The starting design was a 122-residue nanobody directed at a bacterial isochorismatase-like domain-containing protein, and it did not sit on that target in any well-defined orientation.

Target sequence: MSHGGRLLDRHASLVLMIDVQESYRGKIYAEERFARALKRLLRAAHLVGVPVIATEQYPRGLGPTWPELKELLPENTPVIAKRCLSCWGASGFSDTLRSLARTQVVVCGLETHACVNQTVHDLLERGFQAHVPVDAVSSRFELDYRYGLEKMFHCGAIPATTEMVAFEWLRTADAPEFKAVQQLFK

Starting nanobody: EVQLQASGGGLVQAGGSLRLSCAASGSGSFFYYFAWYRQSPGKERELVAKSFGDITGYADSVKGRFTISNDAAKNTVDLQMNSLKPEDTAVYYCNAYFTRPKGSVYYQSTVWGQGTQVTVSS

The two are predicted to dock like this:
């Protein structure tokens, strides 16, 4: 099985946004950078036609996905509730993800060391490429963020930034979406 | 289908009080987040107050003056507005998030009320 070092393909990619919920607001390491990266990522995905799946941990207690992020999603975007840490334990998640027929997962959201980490390991075990834009994941605390990233990358997840993801989807300045996507990062 | 019915707006003198109410309906739906937003002419809609679980939150401009409360048994959310100021003049909208099962997956949906005018005269 070959992975690592492969560029993202806009026709083979999906974005998985994990647990970016109201209860975390104001509590996230590097929150401004994280929020900005997520908005750029979701806007870039929309422009290039990359589908999104979102998850919410125990939404009755932790609240909904941040409304300003939800507004950037198509109306029919799946938002799957769960109580387990890995998204693979959520009822209906694997069927929903597999119905998109995409092999590359851009994983973002919260928390890097917890739901993100465990979900990435499950994705890798099942043959998916997991690309992790380091500016679009975080944890409440920097230590957990740093070691969550280190663990995932040691186990085969592919490091990225949101700008890297967007330009890999575009591939060329001749892409019709190039100018619109470029503006997100100026 | 899910609907929100907002009421309680009106005209009030500065320093006065109003209580807005919003009733959610829709069988088979589990409401888990309620919010009040407001919109003044020429401005973007802004969050005023939110409630989910045991948590409430308020915009800085209304803290200490406004109180959000809900009655889970009746699926209602109220906004008690005290010490009203002319700058509180706006159309107030209630908003809710809810889930319903679709197969083995629970999908989140949102709904908005029709808005109710609050006018605070000096």
């Amino acid at each position: 099985m070959s992975h690592g070092g492969r560029l993202l393909d806009r026709h083979a990619s999906l974005v998985l946004m994990i647990d970016v919920q109201e209860s975390y607001r104001g509590k996230i390491y590097a929150e401004e950078r994280f929020a900005r990266a997520l908005k750029r990522l979701l806007r870039a995905a929309h422009l290039v036609g990359v589908p999104v799946i979102a998850t919410e941990q125990y939404p009755r207690g932790l609240g909904p996905t941040w409304p300003e992020l939800k507004e950037l999603l198509p109306e029919n975007t799946p938002v799957i509730a769960k109580r387990c840490l890995s998204c693979w334990g959520a009822s209906g998640f694997s069927d929903t993800l597999r119905s998109l027929a995409r092999t590359q997962v851009v994983v973002c959201g919260l928390e890097t060391h917890a739901c993100v980490n465990q979900t990435v390991h499950d994705l890798l075990e099942r043959g998916f490429q997991a690309h992790v834009p380091v500016d679009a994941v975080s944890s409440r605390f920097e230590l957990d963020y740093r070691y969550g990233l280190e663990k995932m990358f040691h186990c085969g997840a592919i490091p990225a930034t949101t700008e890297m993801v967007a330009f890999e989807w575009l591939r060329t300045a001749d892409a019709p979406e190039f100018k619109a996507v470029q503006q997100l990062f100026k | 289908e899910v609907q929100l019915q907002a009421s309680g707006g009106g005209l009030v003198q500065a320093g006065g009080s109003l209580r807005l109410s919003c009733a959610a309906s829709g069988s088979g739906s589990f409401f888990y987040y309620f919010a009040w937003y407001r919109q003044s002419p020429g401005k973007e809609r802004e969050l005023v107050a939110k409630s989910f679980g045991d948590i409430t939150g308020y915009a800085d401009s209304v803290k200490g003056r406004f109180t959000i409360s809900n009655d889970a048994a009746k699926n209602t959310v109220d906004l008690q507005m005290n010490s009203l100021k002319p700058e509180d003049t706006a159309v107030y909208y209630c908003n809710a998030y809810f889930t319903r099962p679709k197969g083995s997956v629970y999908y989140q949906s949102t709904v908005w009320g029709q808005g109710t005018q609050v006018t605070v005269s000096s």

All structures and binding effects here are computed estimates, and only experiments could confirm them. Numbering runs sequentially along each chain, without an antibody scheme. Each mutant was compared with the parent sequence, meaning the best design up to that point. Swapped residues always belong to the nanobody.

## Mutant 1: Tyr33His

The swap put a smaller, more polar ring in place of CDR1's Tyr33, which had no assignable contacts. The predicted effect was negative. The mutant had no reliable pose either, so contacts could not explain the difference.

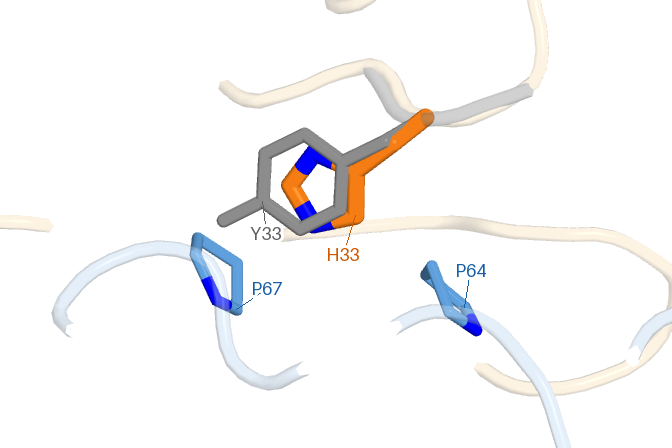
Tyr33His near target Pro64 and Pro67, with the old binder laid onto the new pose, the old side chain gray, the new one orange and target residues blue. These views use one predicted model apiece and draw its polar contacts as dashes; the text follows the consensus of the predictions, so the two can differ.

## Mutant 2: Phe52Tyr

This swap added a hydroxyl to Phe52 in CDR2, whose partners were likewise undefined. The mutant was expected to be a stronger binder and became the parent sequence. A defined pose emerged, with Tyr52 lying against target Glu22, Gly61, Leu62 and Gly63 and hydrogen bonding to the Ser23 backbone. The hydroxyl probably fixed the ring in place.

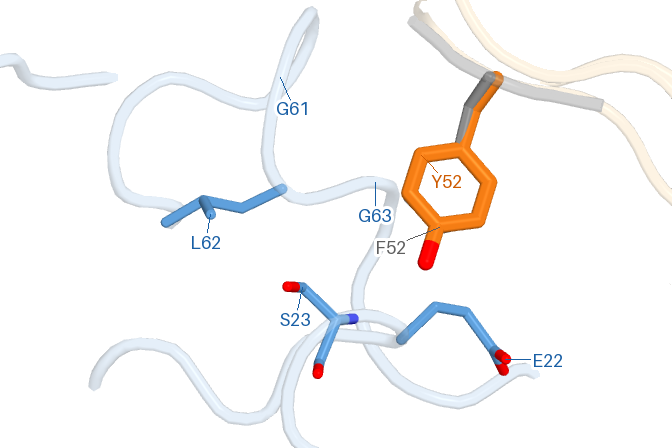
Phe52Tyr with target Glu22, Ser23, Gly61, Leu62 and Gly63.

## Mutant 3: Tyr52Ser, Val105Tyr, Gln108Phe

These swaps replaced that tyrosine and two CDR3 residues. Val105 had rested on target Ile80 and Gly92, while Gln108 had hydrogen bonded to Glu56, leaned on Lys70 and paired its backbone with Val79. The predicted effect was strongly negative, and the pose became uncertain. Lost hydrogen bonds or added CDR3 bulk could have been responsible.

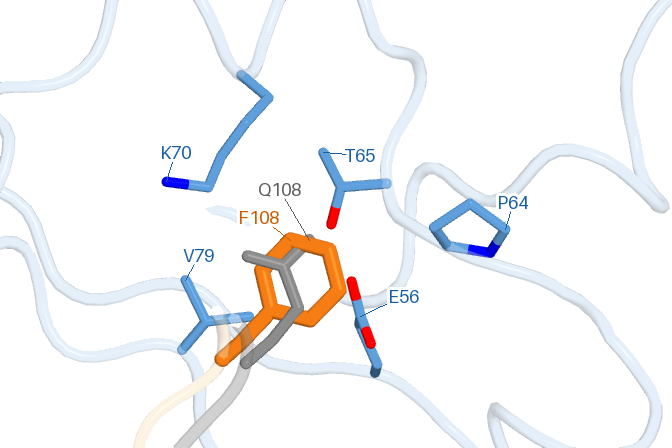
Gln108Phe laid onto the earlier pose, near target Glu56, Lys70 and Val79.

## Mutant 4: Tyr32Leu, Tyr33Phe, Tyr97Asn

Tyr32 and Tyr33 in CDR1 and Tyr97 in CDR3 all touched target Pro64, and Tyr32 also met Pro59 and hydrogen bonded to Glu56. Replacing them together gave what was expected to be a much weaker binder, with no settled orientation. Aromatic faces stack well on proline, so dismantling this cluster was plausibly costly, though no single swap could be blamed.

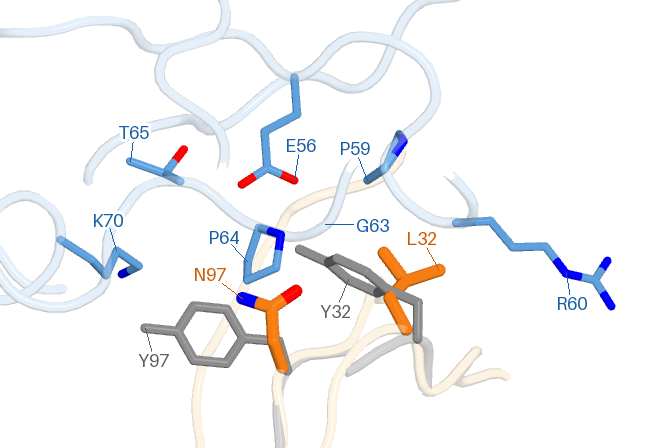
Tyr32Leu and Tyr97Asn laid onto the earlier pose, near target Glu56, Pro59, Pro64 and Lys70.

## Mutant 5: Val105Thr

Threonine kept the branched shape of Val105, which lay on target Ile80 and Gly92, but exchanged a methyl for a hydroxyl. The predicted effect was negative, and the pose could no longer be trusted. This parent sequence may have depended on that small hydrophobic contact.

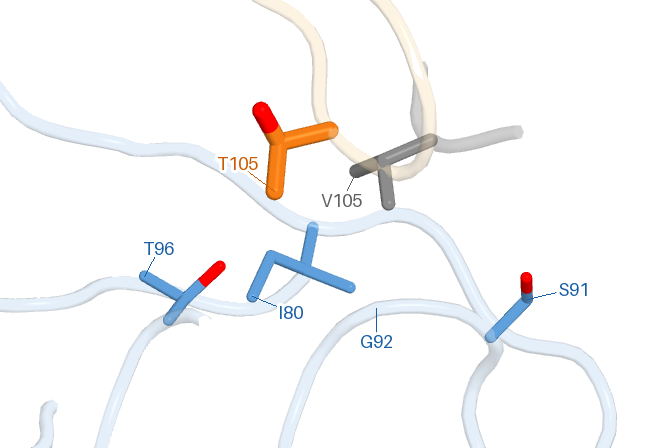
Val105Thr with target Ile80, Ser91, Gly92 and Thr96.

## Mutant 6: Tyr32Trp

A larger ring replaced Tyr32, which hydrogen bonded to target Glu56 and lay over Pro59 and Pro64. A weaker binder was expected. Trp32 covered Pro59, Arg60, Gly63 and Pro64, but the Glu56 bond disappeared, as did the bond from nanobody Tyr52 to target Ser23. Broader packing apparently did not repay those losses.

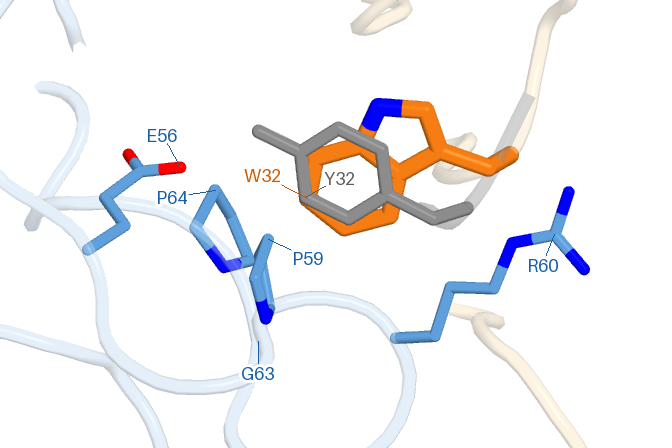
Tyr32Trp with target Glu56, Pro59, Arg60, Gly63 and Pro64.

## Mutant 7: Tyr106Glu

This CDR3 swap put an acid where Tyr106 made a main-chain hydrogen bond with target Ala81. The predicted effect was neutral, and the parent sequence stayed. Glu106 only grazed Val79 and Ile80, while nanobody Gly53 gained a main-chain bond to target Arg60. The loss and gain may have cancelled, and the ring itself seemed dispensable.

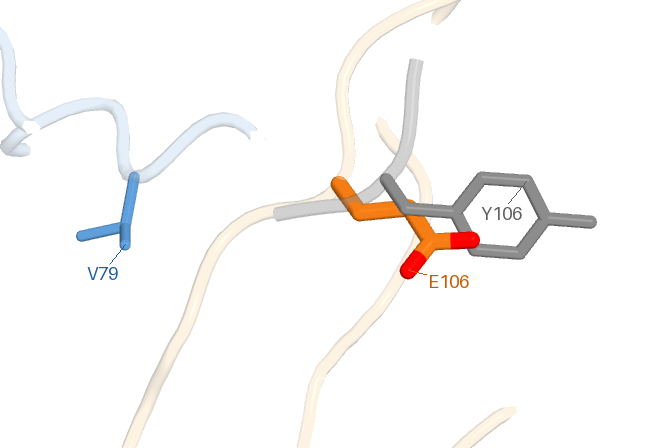
Tyr106Glu beside target Val79.

## Mutant 8: Gly53Gln, Val105Trp, Tyr106Ile

Gly53 in CDR2 had just brushed target Arg60, Val105 had covered Ile80 and Gly92, and Tyr106 had paired with the Ala81 backbone. For the three swaps together, the predicted effect was sharply negative. No dependable pose remained. Crowding at 53 or 105 was a possible cause, but neither swap was tested alone.

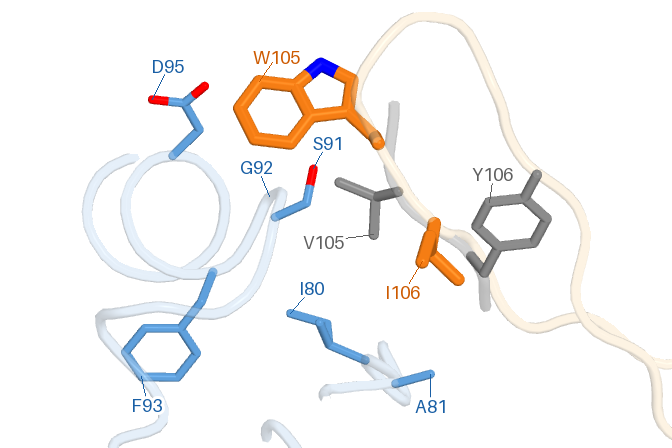
Val105Trp and Tyr106Ile near target Ile80, Ala81, Ser91 and Gly92.

## Mutant 9: Gln108Thr

This swap shortened Gln108, which hydrogen bonded to target Glu56, reached Lys70 and Val79, and paired with the Val79 backbone. The mutant was expected to be a much stronger binder and took over as the parent sequence. Thr108 gave up the packing on Lys70 and Val79 but kept the hydrogen bonds, and neighbouring Tyr107 settled onto target Ile80. Threonine favors extended backbones, so it probably steadied CDR3 along the target's strand while still satisfying Glu56.

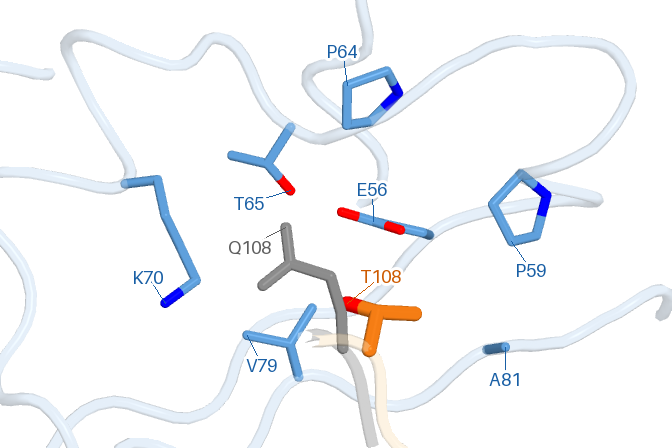
Gln108Thr with target Glu56, Lys70, Val79 and Ala81.

## Mutant 10: Tyr32Trp

Tryptophan was tried again in the new parent sequence, where Tyr32 hydrogen bonded to target Glu56 and touched Pro59, Arg60, Gly63 and Pro64. The predicted effect was strongly negative. Trp32 packed on the same residues without bonding to Glu56. Nanobody Tyr52 lost its bond to target Ser23, and the backbone of nanobody Ser104 lost its bond to Ser91, suggesting that the bulkier ring disturbed the wider fit.

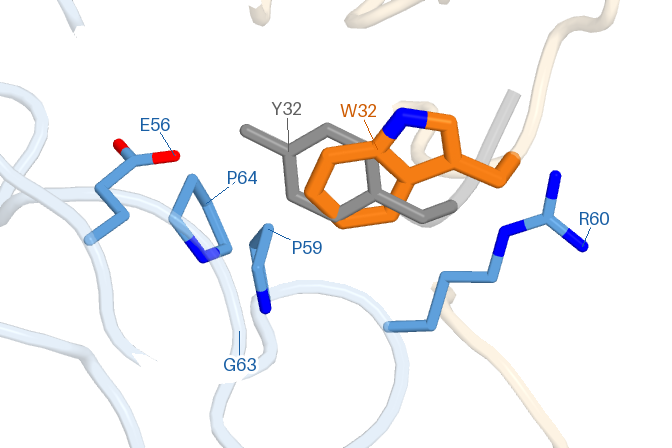
Tyr32Trp in the Thr108 background, with target Glu56, Pro59, Arg60 and Pro64.

## Mutant 11: Ser104Phe

Phenylalanine replaced Ser104 in CDR3, which hydrogen bonded to target Ser91 through both backbone and side chain. The result was expected to be a far weaker binder. Phe104 merely rested on Ser91. Nanobody Tyr33 and Tyr106 picked up target Glu22 and Val79 respectively, but Phe30 and Tyr32 left target Arg60, and Tyr32 lost its Glu56 bond. The ring seemed to have pushed the nanobody out of register.

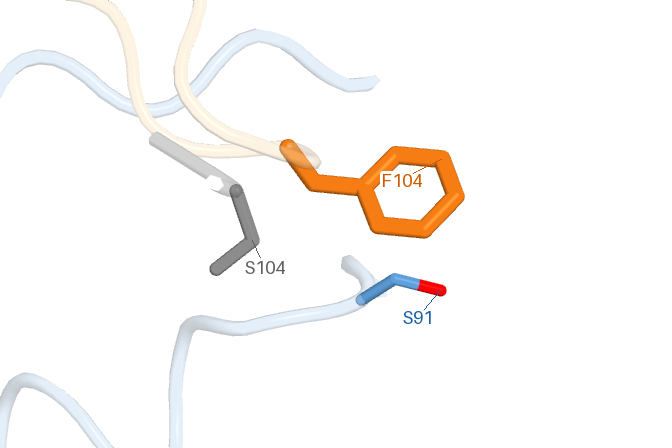
Ser104Phe beside target Ser91, with the old binder laid onto the new pose.

## Mutant 12: Tyr32Phe, Tyr52Gly, Thr108Gly

Tyr32 and Thr108 both hydrogen bonded to target Glu56, while Tyr52 bonded to Ser23 and lay on Glu22, Leu62 and Gly63. The predicted effect of swapping all three was heavily negative, and the nanobody had no clear placement. Each swap removed a hydroxyl that probably helped anchor it, although their separate costs were unknown.

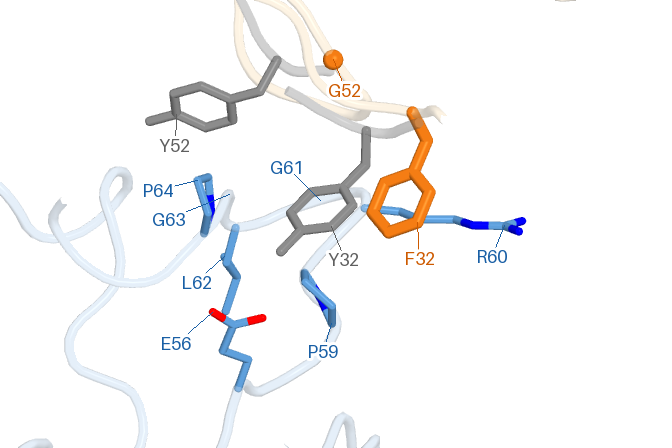
Tyr32Phe and Tyr52Gly near target Glu56, Pro59, Gly61, Leu62 and Pro64.

## Mutant 13: Tyr107Glu

An acid replaced Tyr107, the CDR3 ring covering target Pro78 and Ile80. This mutant was expected to be a much weaker binder. Glu107 left both residues and made only glancing contact with Val79. Unlike position 106, this one faced a nonpolar patch, which a carboxylate was probably ill suited to cover.

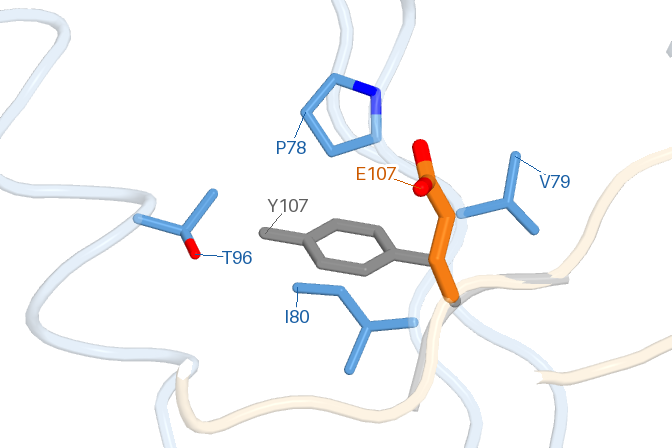
Tyr107Glu with target Pro78, Val79, Ile80 and Thr96.

## Mutant 14: Tyr97Glu

Here glutamate replaced Tyr97, which lay against target Pro64 and Lys70. The predicted effect was negative, even though Glu97 kept both contacts and formed a salt bridge with Lys70. The ion pair likely did not make up for desolvating a charge and losing the ring against the proline.

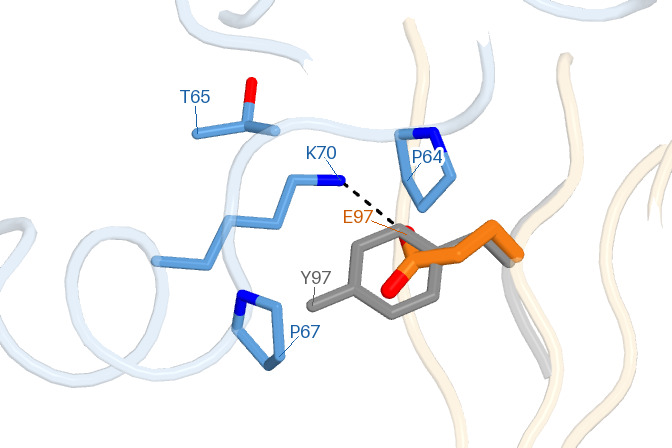
Tyr97Glu with target Pro64, Thr65, Pro67 and Lys70.

## Mutant 15: Gly53Ala, Ser104Gly, Tyr106Glu

Before these swaps, Gly53 skimmed target Arg60, Ser104 hydrogen bonded to Ser91, and Tyr106 paired with the Ala81 backbone. The combination was expected to be a stronger binder, and all three were carried forward. Ala53 packed on Gly61, Gly104 kept the backbone bond to Ser91, and Glu106 both paired with and rested on Ala81. Small residues may have allowed a closer fit. Tyr106Glu had been neutral in an earlier parent sequence, but the gain here could not be assigned to any one swap.

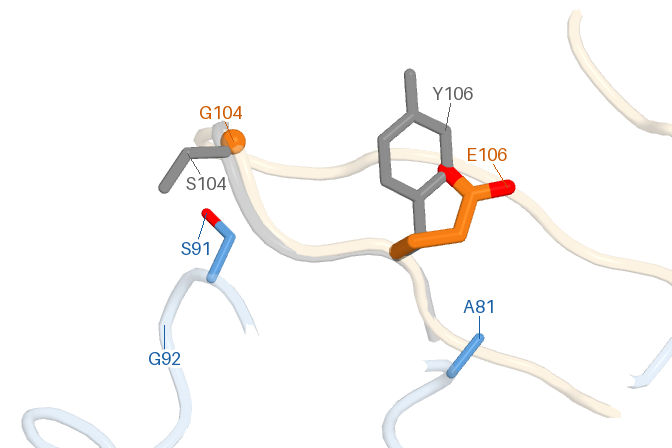
Tyr106Glu and Ser104Gly with target Ala81, Ser91 and Gly92.

## Mutant 16: Ser29Val, Ile55Lys, Thr110Glu

Ser29 in CDR1 and Ile55 in CDR2 had no persistent partners, whereas Thr110 in CDR3 leaned on target Lys70. The predicted effect was negligible, so the parent sequence was retained. Val29 stayed clear of the target, Lys55 hydrogen bonded to Ser23, and Glu110 scarcely reached Lys70. Small gains and losses at the rim may have balanced out.

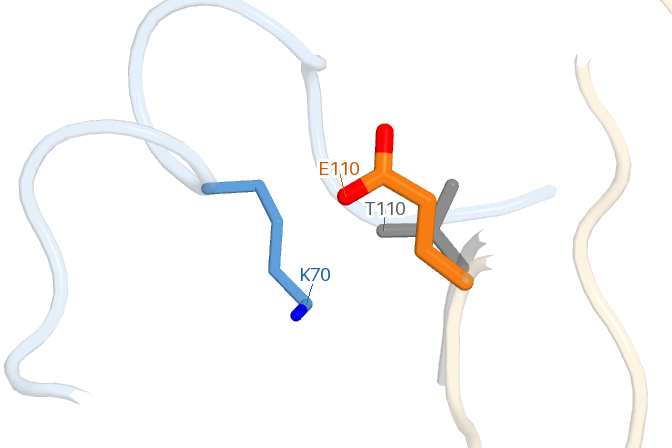
Thr110Glu beside target Lys70.

## Mutant 17: Val105Thr

This swap was repeated with Val105 still lying on target Ile80 and Gly92. The mutant was expected to bind about as well as the parent sequence and was not adopted. Thr105 preserved both contacts. Given its earlier cost, the hydroxyl was perhaps tolerable only once the surrounding interface was better anchored.

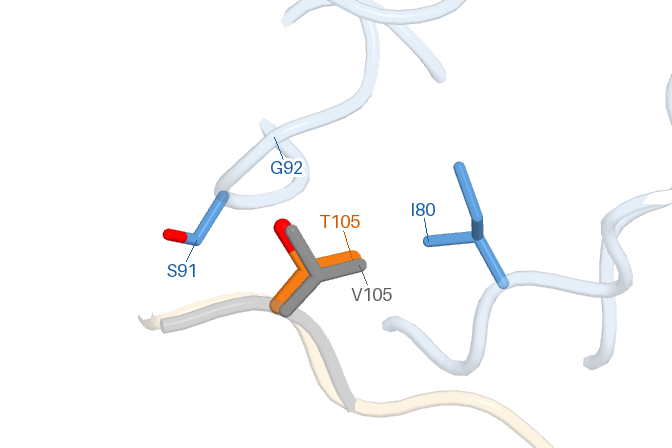
Val105Thr in the Gly104 background, with target Ile80, Ser91 and Gly92.

## Mutant 18: Tyr97Arg

A positive charge replaced Tyr97, still packed against target Pro64 and Lys70. The predicted effect was strongly negative. Arg97 kept Pro64 and formed a salt bridge with Glu56, but it left Lys70, as did nanobody Thr110. Repulsion from the lysine may have contributed. Since both charges fared poorly here, the neutral ring probably mattered more than an ion pair.

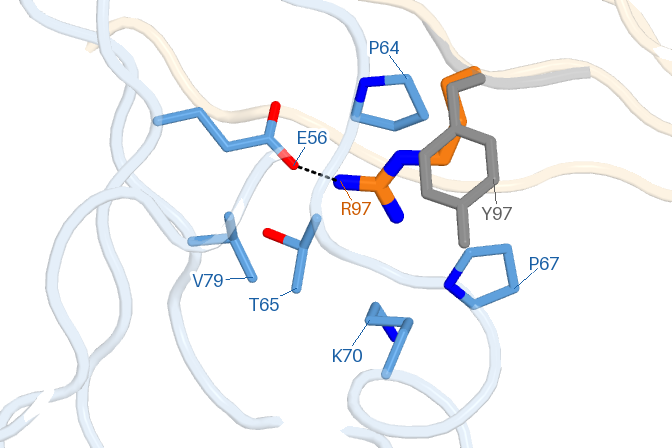
Tyr97Arg with target Glu56, Pro64, Lys70 and Val79.

## The resulting design

The best design was mutant 15, carrying Phe52Tyr, Gly53Ala, Ser104Gly, Tyr106Glu and Gln108Thr. It was expected to be a much stronger binder than the starting nanobody, and its modelled interface was well defined.

Final nanobody: EVQLQASGGGLVQAGGSLRLSCAASGSGSFFYYFAWYRQSPGKERELVAKSYADITGYADSVKGRFTISNDAAKNTVDLQMNSLKPEDTAVYYCNAYFTRPKGGVEYTSTVWGQGTQVTVSS

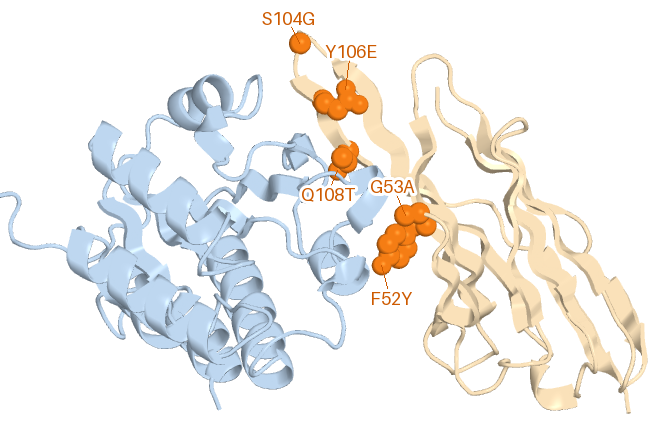
The whole final complex, with the target pale blue, the nanobody pale orange and side chains that differ from the start as orange spheres.

## What this target wants

The predictions favored tyrosines around the target's Pro59 to Pro64 segment. Nanobody Tyr32, Tyr33 and Tyr97 surrounded Pro64, with Tyr32 also bonding to Glu56, and Tyr52 combined packing with a hydrogen bond to the Ser23 backbone. Nanobody Phe30 on target Arg60 and a salt bridge from Lys50 to target Glu22 added to this face, though neither was varied.

They also favored a CDR3 running along the target's Val79 to Ala81 strand. That called for a short hydrogen-bonding threonine at 108 toward Glu56, an aromatic ring at 107 over Pro78 and Ile80, and a compact branched residue at 105. Small residues suited 53 and 104, while 106 worked largely through its backbone and accepted an acid.

The predictions disfavored extra bulk at 32 and 104, charges at 97, an acid at 107, and combined swaps that stripped the anchoring hydroxyls. New salt bridges or broader packing did not improve predicted binding when they came at the expense of a well-placed tyrosine.